The surface covered by this antibody Fv lies on an Ig-like C2-type domain of human Contactin-1. It is a patch of β-strands and adjoining loops, where a few hydrophobic side chains sit among glycines, threonines and charged residues.

Target sequence: PTFEMNPMKKKILAAKGGRVIIECKPKAAPKPKFSWSKGTEWLVNSSRILIWEDGSLEINNITRNDGGIYTCFAENNRGKANSTGTLV

Starting Fv: VH: QVQLVQSGAEVKKPGASVKVSCKGSGYTFTNWPIHWVRQAPGQRLEWIGEIDPKDGKTKYNQKFKGRVTLTVDISASTAYMELSSLRSEDTAVYYCARLYTPSSDTPFPSIWGQGTLVTVSS VL: DVVMTQSPLSLPVTPGEPASISCRSSQSLLDDDDINLLNWYLQKPGQSPQLLIYGAEFRDSGVPDRFSGSGSGTDFTLKISRVEAEDVGVYYCMQDYDETKTFGQGTKVEIK

Here is the predicted structure of the unmutated complex.
């Protein structure tokens, strides 16, 4: 996979209590598996945080604790790549 | 659990060398650089340098004027810092650490070793 | 080298009251991705430093909400909204913009 032409948005703005969807759209064949991190931790699915099959990350009920540096990881049998953005 | 465990305290005379070890466990040792930082009594933290275990590439604080050598033994998951031509002002606690960077290939906790006291006295 | 300057160097506080620590760099720490490459560390008595804040404003995992970071470019602030006894120690800012990492002088926070 590669993000050369499709990097993540570098800065994502969100309002407290709102919802944000962060896209992760690398060029890849075959379709990659997606993972997400925030700061030093892997993110996992929960009622508030959803990692979709298309790679998008959805965060509901935003609080200031959701601010951070987010990284999308994409991997398939041909390799891996990542892209990083900041949620404010 | 992820740890950095350092070798024990050392007492050295001026002009000698010291080699401090830092063993990483609980993670893939080659995935992240190891940084070295020291703290003389009552002084600020001072960055010494870093080594990438994957390829052995080093970066050094020029203050140490080639007196420092950073190495790794990948098979032992251990990094080493050797400081030569010791002076009394090199008396400090020496830390190894994994420092946070935003562009890492994988997320990792920021972890510091327990510190190694090196005392240089005549 | 990037010079990091903290103030105050000593900060006695009464428990439950706020504390504020300033850190100033000799050059901008804002990278090409609009990330301020500044971290805050706490070194509690007898312990190794621990990361509190990364990217000038984001709390590391497990860091209590009473800690907050702000600032951009050359001027940065760490605030503790209500100081607790376990918050004593020396606070350092560190820049990660330059290849040579540099720390501020440290701010010793203690209970008065």
């Amino acid at each position: 996979p590669t993000f050369e032409m499709n990097p993540m948005k570098k800065k994502i703005l969100a309002a407290k209590g709102g919802r944000v969807i962060i896209e992760c759209k690398p060029k890849a064949a075959p379709k990659p598996k997606f993972s997400w991190s925030k700061g030093t931790e892997w993110l996992v699915n929960s009622s508030r945080i959803l990692i979709w099959e298309d790679g998008s990350l959805e965060i509901n009920n935003i609080t200031r604790n959701d601010g951070g540096i987010y990284t999308c990881f994409a991997e398939n049998n041909r390799g891996k790549a990542n892209s990083t953005g900041t949620l404010v | 659990q992820v740890q950095l465990v350092q070798s024990g305290a050392e007492v050295k005379k001026p002009g000698a060398s010291v080699k401090v070890s830092c063993k990483g466990s609980g993670y893939t040792f080659t995935n992240w650089p190891i940084h070295w930082v020291r703290q003389a009594p009552g002084q600020r933290l001072e960055w010494i340098g870093e080594i990438d275990p994957k390829d052995g590439k080093t970066k050094y604080n020029q203050k140490f004027k080639g007196r420092v050598t950073l190495t790794v033994d990948i098979s032992a998951s251990t990094a080493y810092m050797e400081l030569s031509s010791l002076r009394s002002e090199d008396t400090a606690v020496y830390y190894c650490a994994r420092l946070y960077t935003p562009s890492s290939d994988t997320p990792f906790p920021s972890i510091w070793g327990q510190g190694t006291l090196v005392t240089v006295s005549s | 080298d990037v010079v990091m300057t903290q103030s105050p160097l000593s900060l006695p506080v009464t428990p439950g009251e706020p504390a504020s620590i300033s850190c100033r760099s000799s050059q901008s720490l804002l990278d090409d991705d609009d990330i301020n490459l500044l971290n805050w560390y706490l070194q509690k008595p007898g312990q190794s430093p621990q990361l509190l804040i990364y990217g000038a404003e984001f709390r590391d995992s497990g860091v209590p909400d009473r800690f907050s970071g702000s600032g951009s470019g050359t001027d940065f602030t760490l605030k503790i909204s209500r100081v607790e006894a376990e918050d004593v120690g020396v606070y350092y800012c560190m820049q990660d913009y330059d290849e040579t990492k540099t720390f501020g002088q440290g701010t010793k926070v203690e209970i008065k």

Binder residues carry H: for the heavy chain or L: for the light chain, and target residues have no prefix. Numbering runs sequentially along each chain rather than following an antibody scheme. Every complex described here is a computed model, and every binding outcome is a prediction drawn from it.

## Mutant 1: H:Tyr100 and L:Asp33

Combining H:Tyr100→His in CDR-H3 with L:Asp33→Tyr in CDR-L1 scores below the starting design, our initial baseline. Neither Fv is placed reliably on the target, so contacts cannot explain the loss.

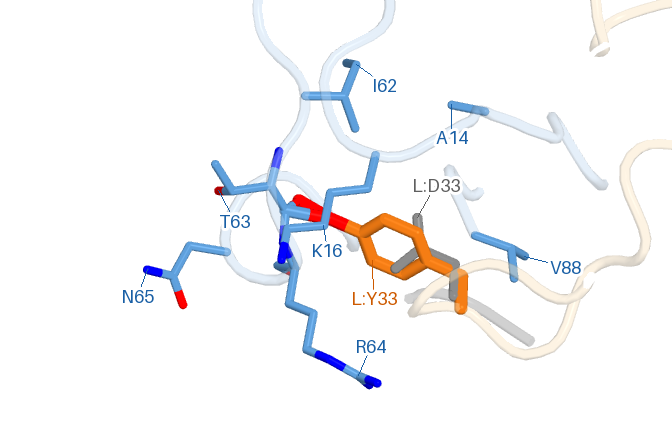
L:Asp33→Tyr, with the old binder laid onto the new pose, shows the old side chain in gray, the new in orange, and target residues including Lys16, Arg64 and Asn65 in blue. These views use one predicted model apiece and draw its polar contacts as dashes; the text follows the consensus of the predictions, so the two can differ.

## Mutant 2: L:Phe58

L:Phe58→Trp in CDR-L2 is predicted to bind more weakly. The larger ring may be harder to accommodate, but the docking is too uncertain to tell.

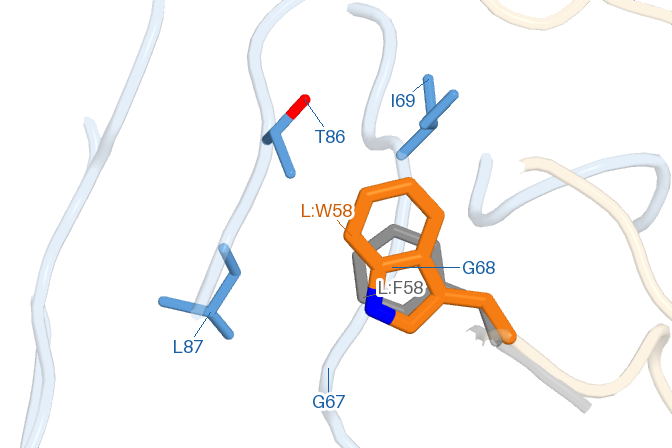
L:Phe58→Trp is shown with target Gly67, Gly68, Ile69 and Thr86.

## Mutant 3: H:Pro109 and H:Ser110

Together, H:Pro109→His and H:Ser110→Met come out behind in the prediction. They remove a backbone constraint and add bulk near the end of CDR-H3, without producing a dependable pose.

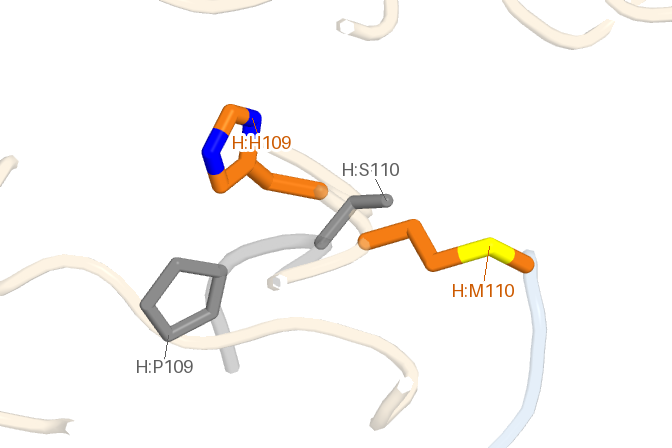
H:Pro109→His and H:Ser110→Met appear with the old binder laid onto the new pose and no target residue near enough to draw.

## Mutant 4: H:Pro102

H:Pro102→Ala in CDR-H3 scores about level with the baseline, and proline stays. The ring seems to matter little in this background, where the binding mode remains unresolved.

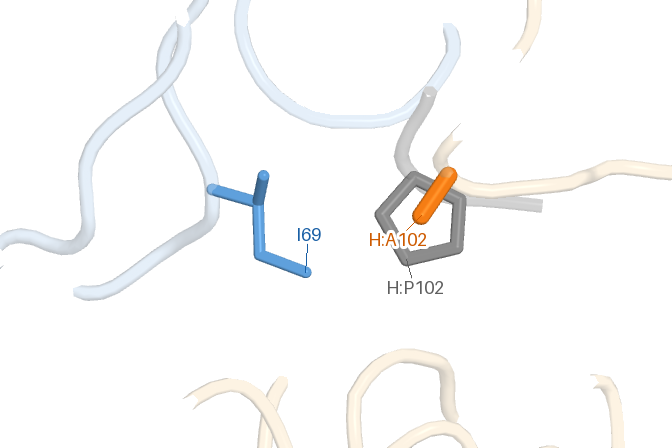
H:Pro102→Ala is drawn beside target Ile69.

## Mutant 5: L:Ile35

With L:Ile35→Phe in CDR-L1, predicted binding weakens. An aromatic ring replaces a branched aliphatic group, but there is no trustworthy geometry to say why that hurts.

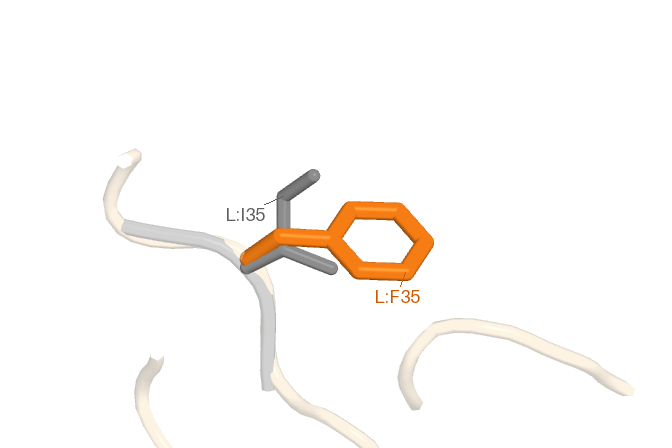
L:Ile35→Phe appears with the old binder superposed on the new pose and no target residue within drawing range.

## Mutant 6: H:Pro107

H:Pro107→Met scores below the baseline. Losing proline could loosen CDR-H3, although that is conjecture while both complexes are poorly defined.

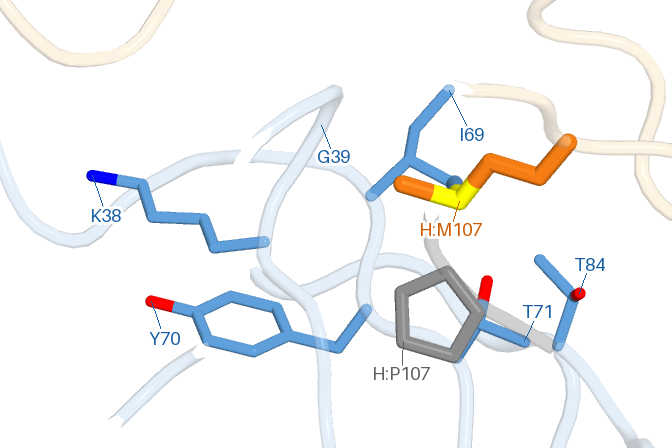
H:Pro107→Met is shown near target Lys38, Gly39, Ile69 and Thr71, with the old binder laid onto the new pose.

## Mutant 7: H:Tyr100

H:Tyr100→Phe comes out behind in the prediction. Only the hydroxyl is removed, which suggests that it contributes, though the uncertain poses identify no partner for it.

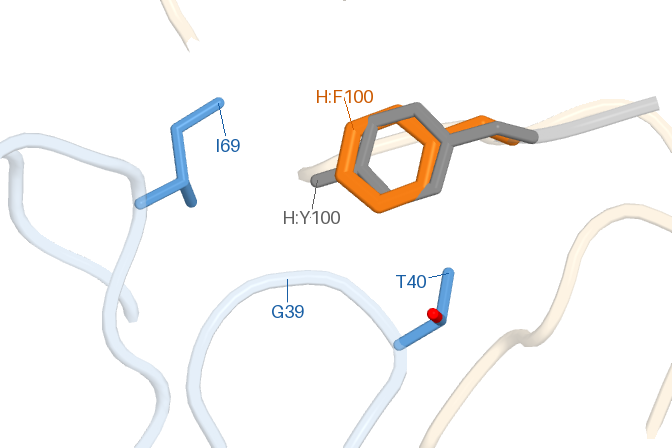
H:Tyr100→Phe is drawn with target Gly39, Thr40 and Ile69.

## Mutant 8: H:Phe108

H:Phe108→Gly in CDR-H3 is predicted to bind more tightly and becomes the baseline. The Fv previously had no settled placement; now it docks with a main-chain hydrogen bond between H:Gly108 and the backbone of target Thr40. Removing the phenyl ring, or freeing the backbone, plausibly lets the two loops meet.

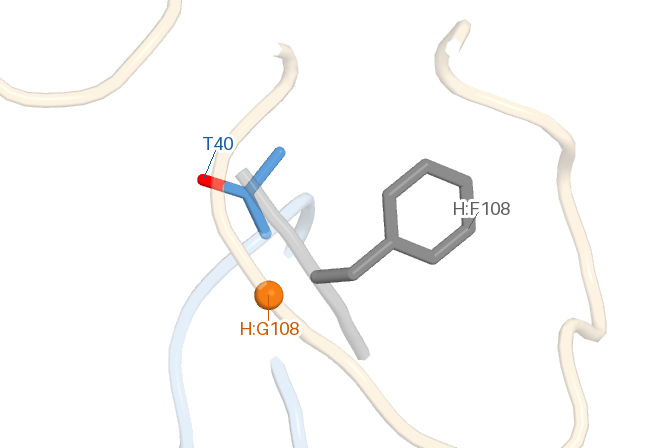
H:Phe108→Gly is shown beside target Thr40.

## Mutant 9: L:Phe58

L:Phe58→Gln scores far below the new baseline. The phenyl ring lies against target Gly67, Gly68, Ile69 and Thr86, whereas the glutamine mutant loses its reliable pose. Glycines leave backbone exposed for a flat ring to cover, and a flexible amide probably does this poorly. The earlier tryptophan result hints that ring size matters too.

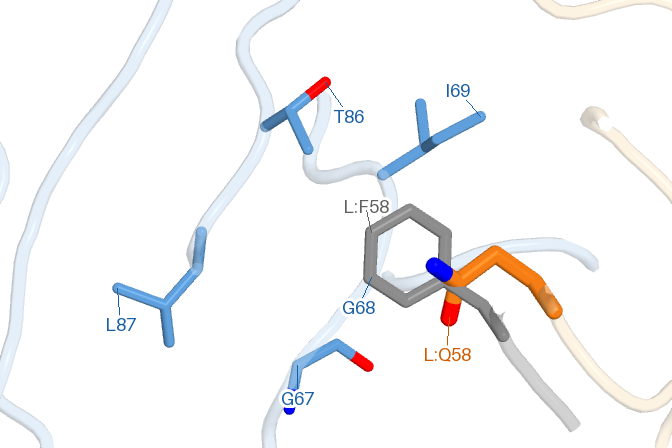
L:Phe58→Gln appears with target Gly67, Gly68, Ile69 and Thr86.

## Mutant 10: H:Tyr100

The modelled interface deteriorates sharply with H:Tyr100→Ile. Tyrosine rests on target Gly39 and Thr40, and with isoleucine the docking becomes uncertain. A shorter, β-branched side chain may be unable to lie along this loop.

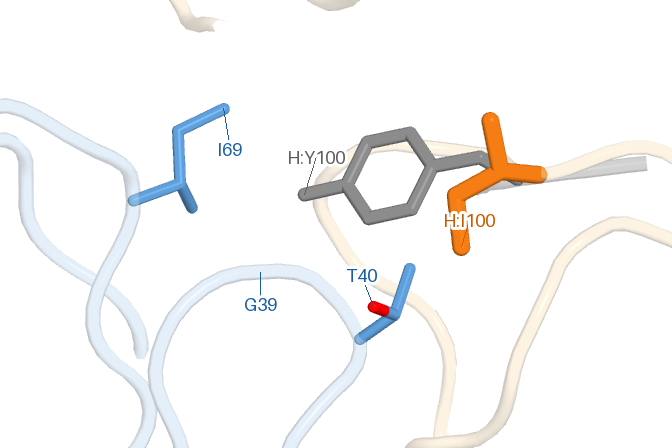
H:Tyr100→Ile is shown with target Gly39, Thr40 and Ile69.

## Mutant 11: L:Tyr54

L:Tyr54→Glu is predicted to bind much more weakly. Although a framework residue, this tyrosine contacts target Gly39 and Ile69, and no convincing pose survives its replacement. The likely cost is trading aromatic packing for a charge beside a hydrophobic side chain.

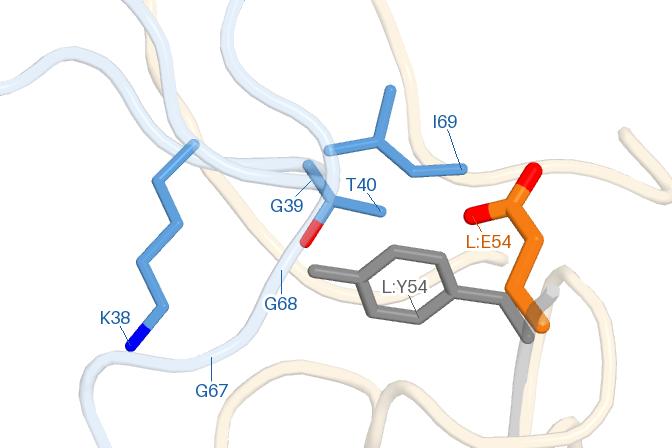
L:Tyr54→Glu, with the mutant laid onto the earlier pose, is drawn near target Gly39, Thr40, Gly68 and Ile69.

## Mutant 12: L:Asp33

L:Asp33→Arg comes out ahead in the prediction and is carried forward. Aspartate only grazes target Lys10, while the longer arginine also brushes Thr84. These faint contacts hardly explain the gain, and charge alone would favor aspartate beside a lysine.

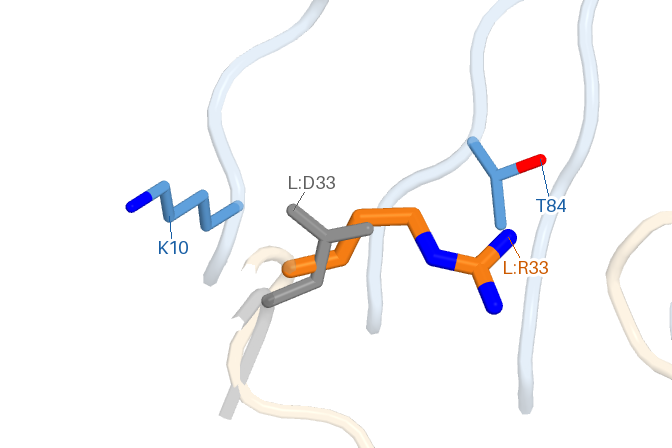
L:Asp33→Arg appears with target Lys10 and Thr84.

## Mutant 13: L:Asp60

L:Asp60→Met in CDR-L2 leaves the prediction essentially unchanged and is not kept. A hydrogen bond to target Thr40 gives way to packing against the same residue, and H:Pro107 loses contact with Glu41. Threonine offers both a hydroxyl and a methyl group, so the new packing may offset the losses.

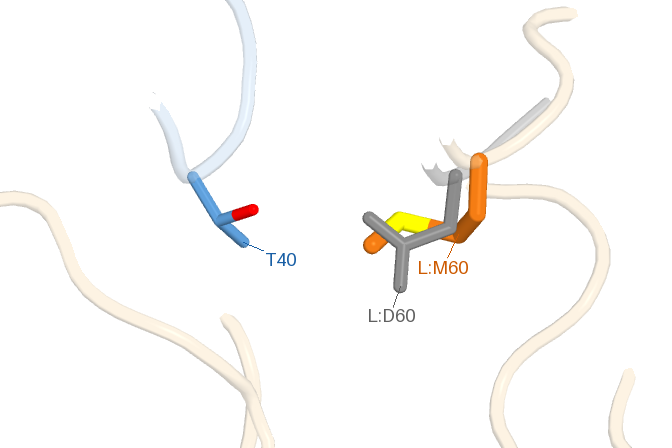
L:Asp60→Met is shown beside target Thr40.

## Mutant 14: H:Thr106

H:Thr106→Ile in CDR-H3 scores on a par with the baseline, so threonine remains. A glancing contact with target Trp42 becomes proper packing, and L:Tyr54 picks up Gly68. The extra contact brings no evident predicted benefit.

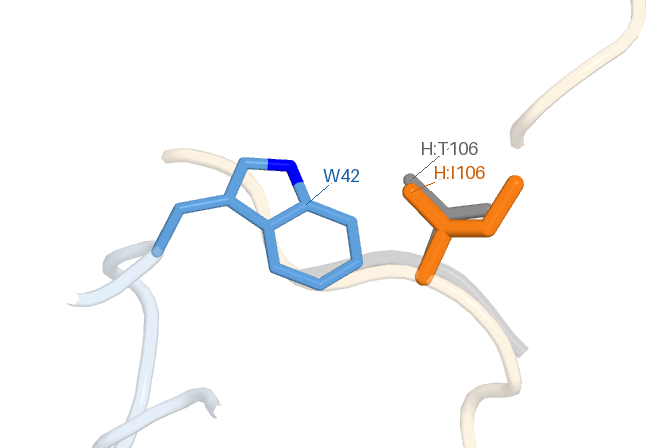
H:Thr106→Ile is drawn with target Trp42.

## Mutant 15: H:Gly108 and L:Arg33

Pairing H:Gly108→His with L:Arg33→His weakens predicted binding. H:His108 keeps the backbone hydrogen bond to target Thr40, so that bond does not require glycine. L:His33 still skims Lys10 but no longer reaches Thr84, while H:Thr106 settles against Trp42. Added bulk in CDR-H3 or shorter reach in CDR-L1 could be responsible; the pair cannot be separated.

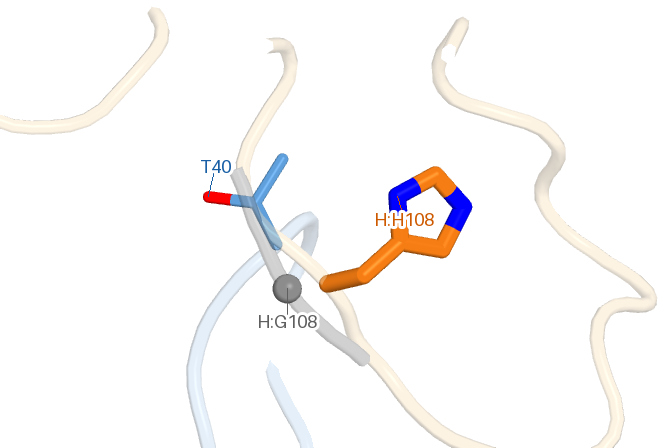
H:Gly108→His is shown beside target Thr40.

## Mutant 16: H:Tyr100

H:Tyr100→Gln scores below the baseline. Glutamine holds on to target Thr40 but gives up Gly39, a milder loss than with isoleucine. Taken with the phenylalanine result, this suggests that both tyrosine's broad ring and its polar tip are useful.

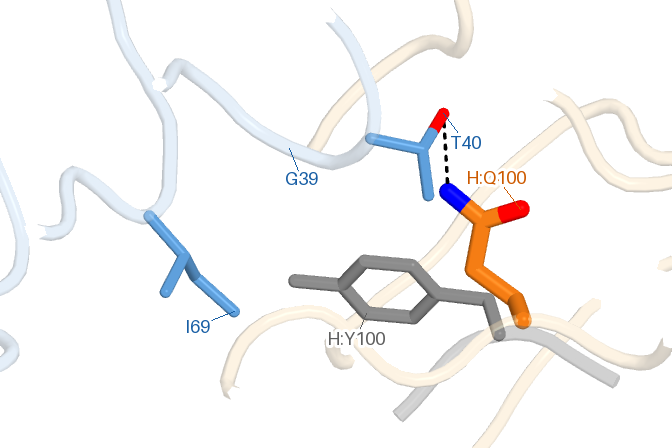
H:Tyr100→Gln appears with target Gly39, Thr40 and Ile69.

## Mutant 17: H:Ser103 and H:Thr106

With H:Ser103→Tyr and H:Thr106→Glu, both in CDR-H3, the modelled interface improves and the pair is kept. Serine has no consistent contact, whereas tyrosine leans on target Thr84. Glutamate, like threonine, only brushes Trp42, but also grazes Phe73. Elsewhere, the H:Pro102 backbone gains a hydrogen bond to Thr84, and L:Arg33 now bonds to the Met8 backbone and packs against Lys10. The loops seem to seat more closely together on the target, though neither substitution can be credited alone.

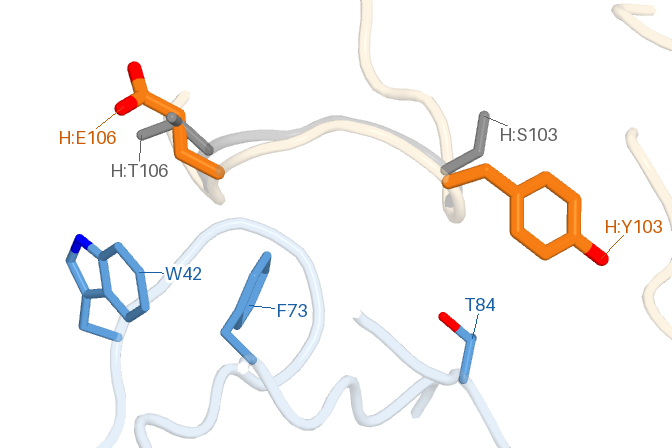
H:Ser103→Tyr and H:Thr106→Glu are drawn with target Trp42, Phe73 and Thr84.

## What the target wants

The best design of the series is mutant 17, carrying H:Ser103→Tyr, H:Thr106→Glu, H:Phe108→Gly and L:Asp33→Arg. It scores far above the start, although its interface is modelled with only moderate confidence.

Final Fv: VH: QVQLVQSGAEVKKPGASVKVSCKGSGYTFTNWPIHWVRQAPGQRLEWIGEIDPKDGKTKYNQKFKGRVTLTVDISASTAYMELSSLRSEDTAVYYCARLYTPYSDEPGPSIWGQGTLVTVSS VL: DVVMTQSPLSLPVTPGEPASISCRSSQSLLDDRDINLLNWYLQKPGQSPQLLIYGAEFRDSGVPDRFSGSGSGTDFTLKISRVEAEDVGVYYCMQDYDETKTFGQGTKVEIK

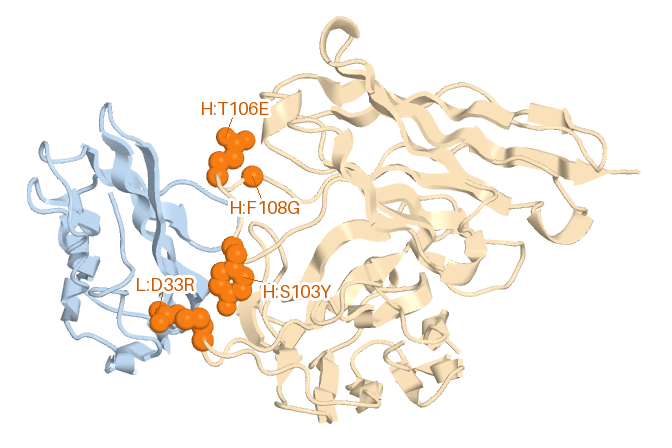
The whole final complex shows the target in pale blue, the binder in pale orange, and side chains that differ from the start as orange spheres.

The predictions favor aromatic rings over the target's glycines and their neighbours: L:Phe58 on Gly67, Gly68, Ile69 and Thr86, L:Tyr54 on Gly39 and Ile69, and H:Tyr100 on Gly39 and Thr40. Removing these rings accounts for the largest losses, and even conservative aromatic swaps at L:Phe58 and H:Tyr100 fall behind in the starting background.

In CDR-H3, the models prefer glycine to phenylalanine at H:108, where the backbone meets Thr40. They also favor keeping H:Pro107, which lies against Ser37, Thr40, Glu41, Trp42 and Phe73, and adding H:Tyr103 and H:Glu106 together. In CDR-L1 they favor isoleucine over phenylalanine at L:35, against Ile69, and arginine at L:33, a long donor that can reach target backbone.

L:60 and H:106 appear more tolerant, but hydrophobic replacements there bring no predicted gain on their own. Above all, the predictions argue against giving up the rings that cover the Gly39 loop and the patch around Ile69.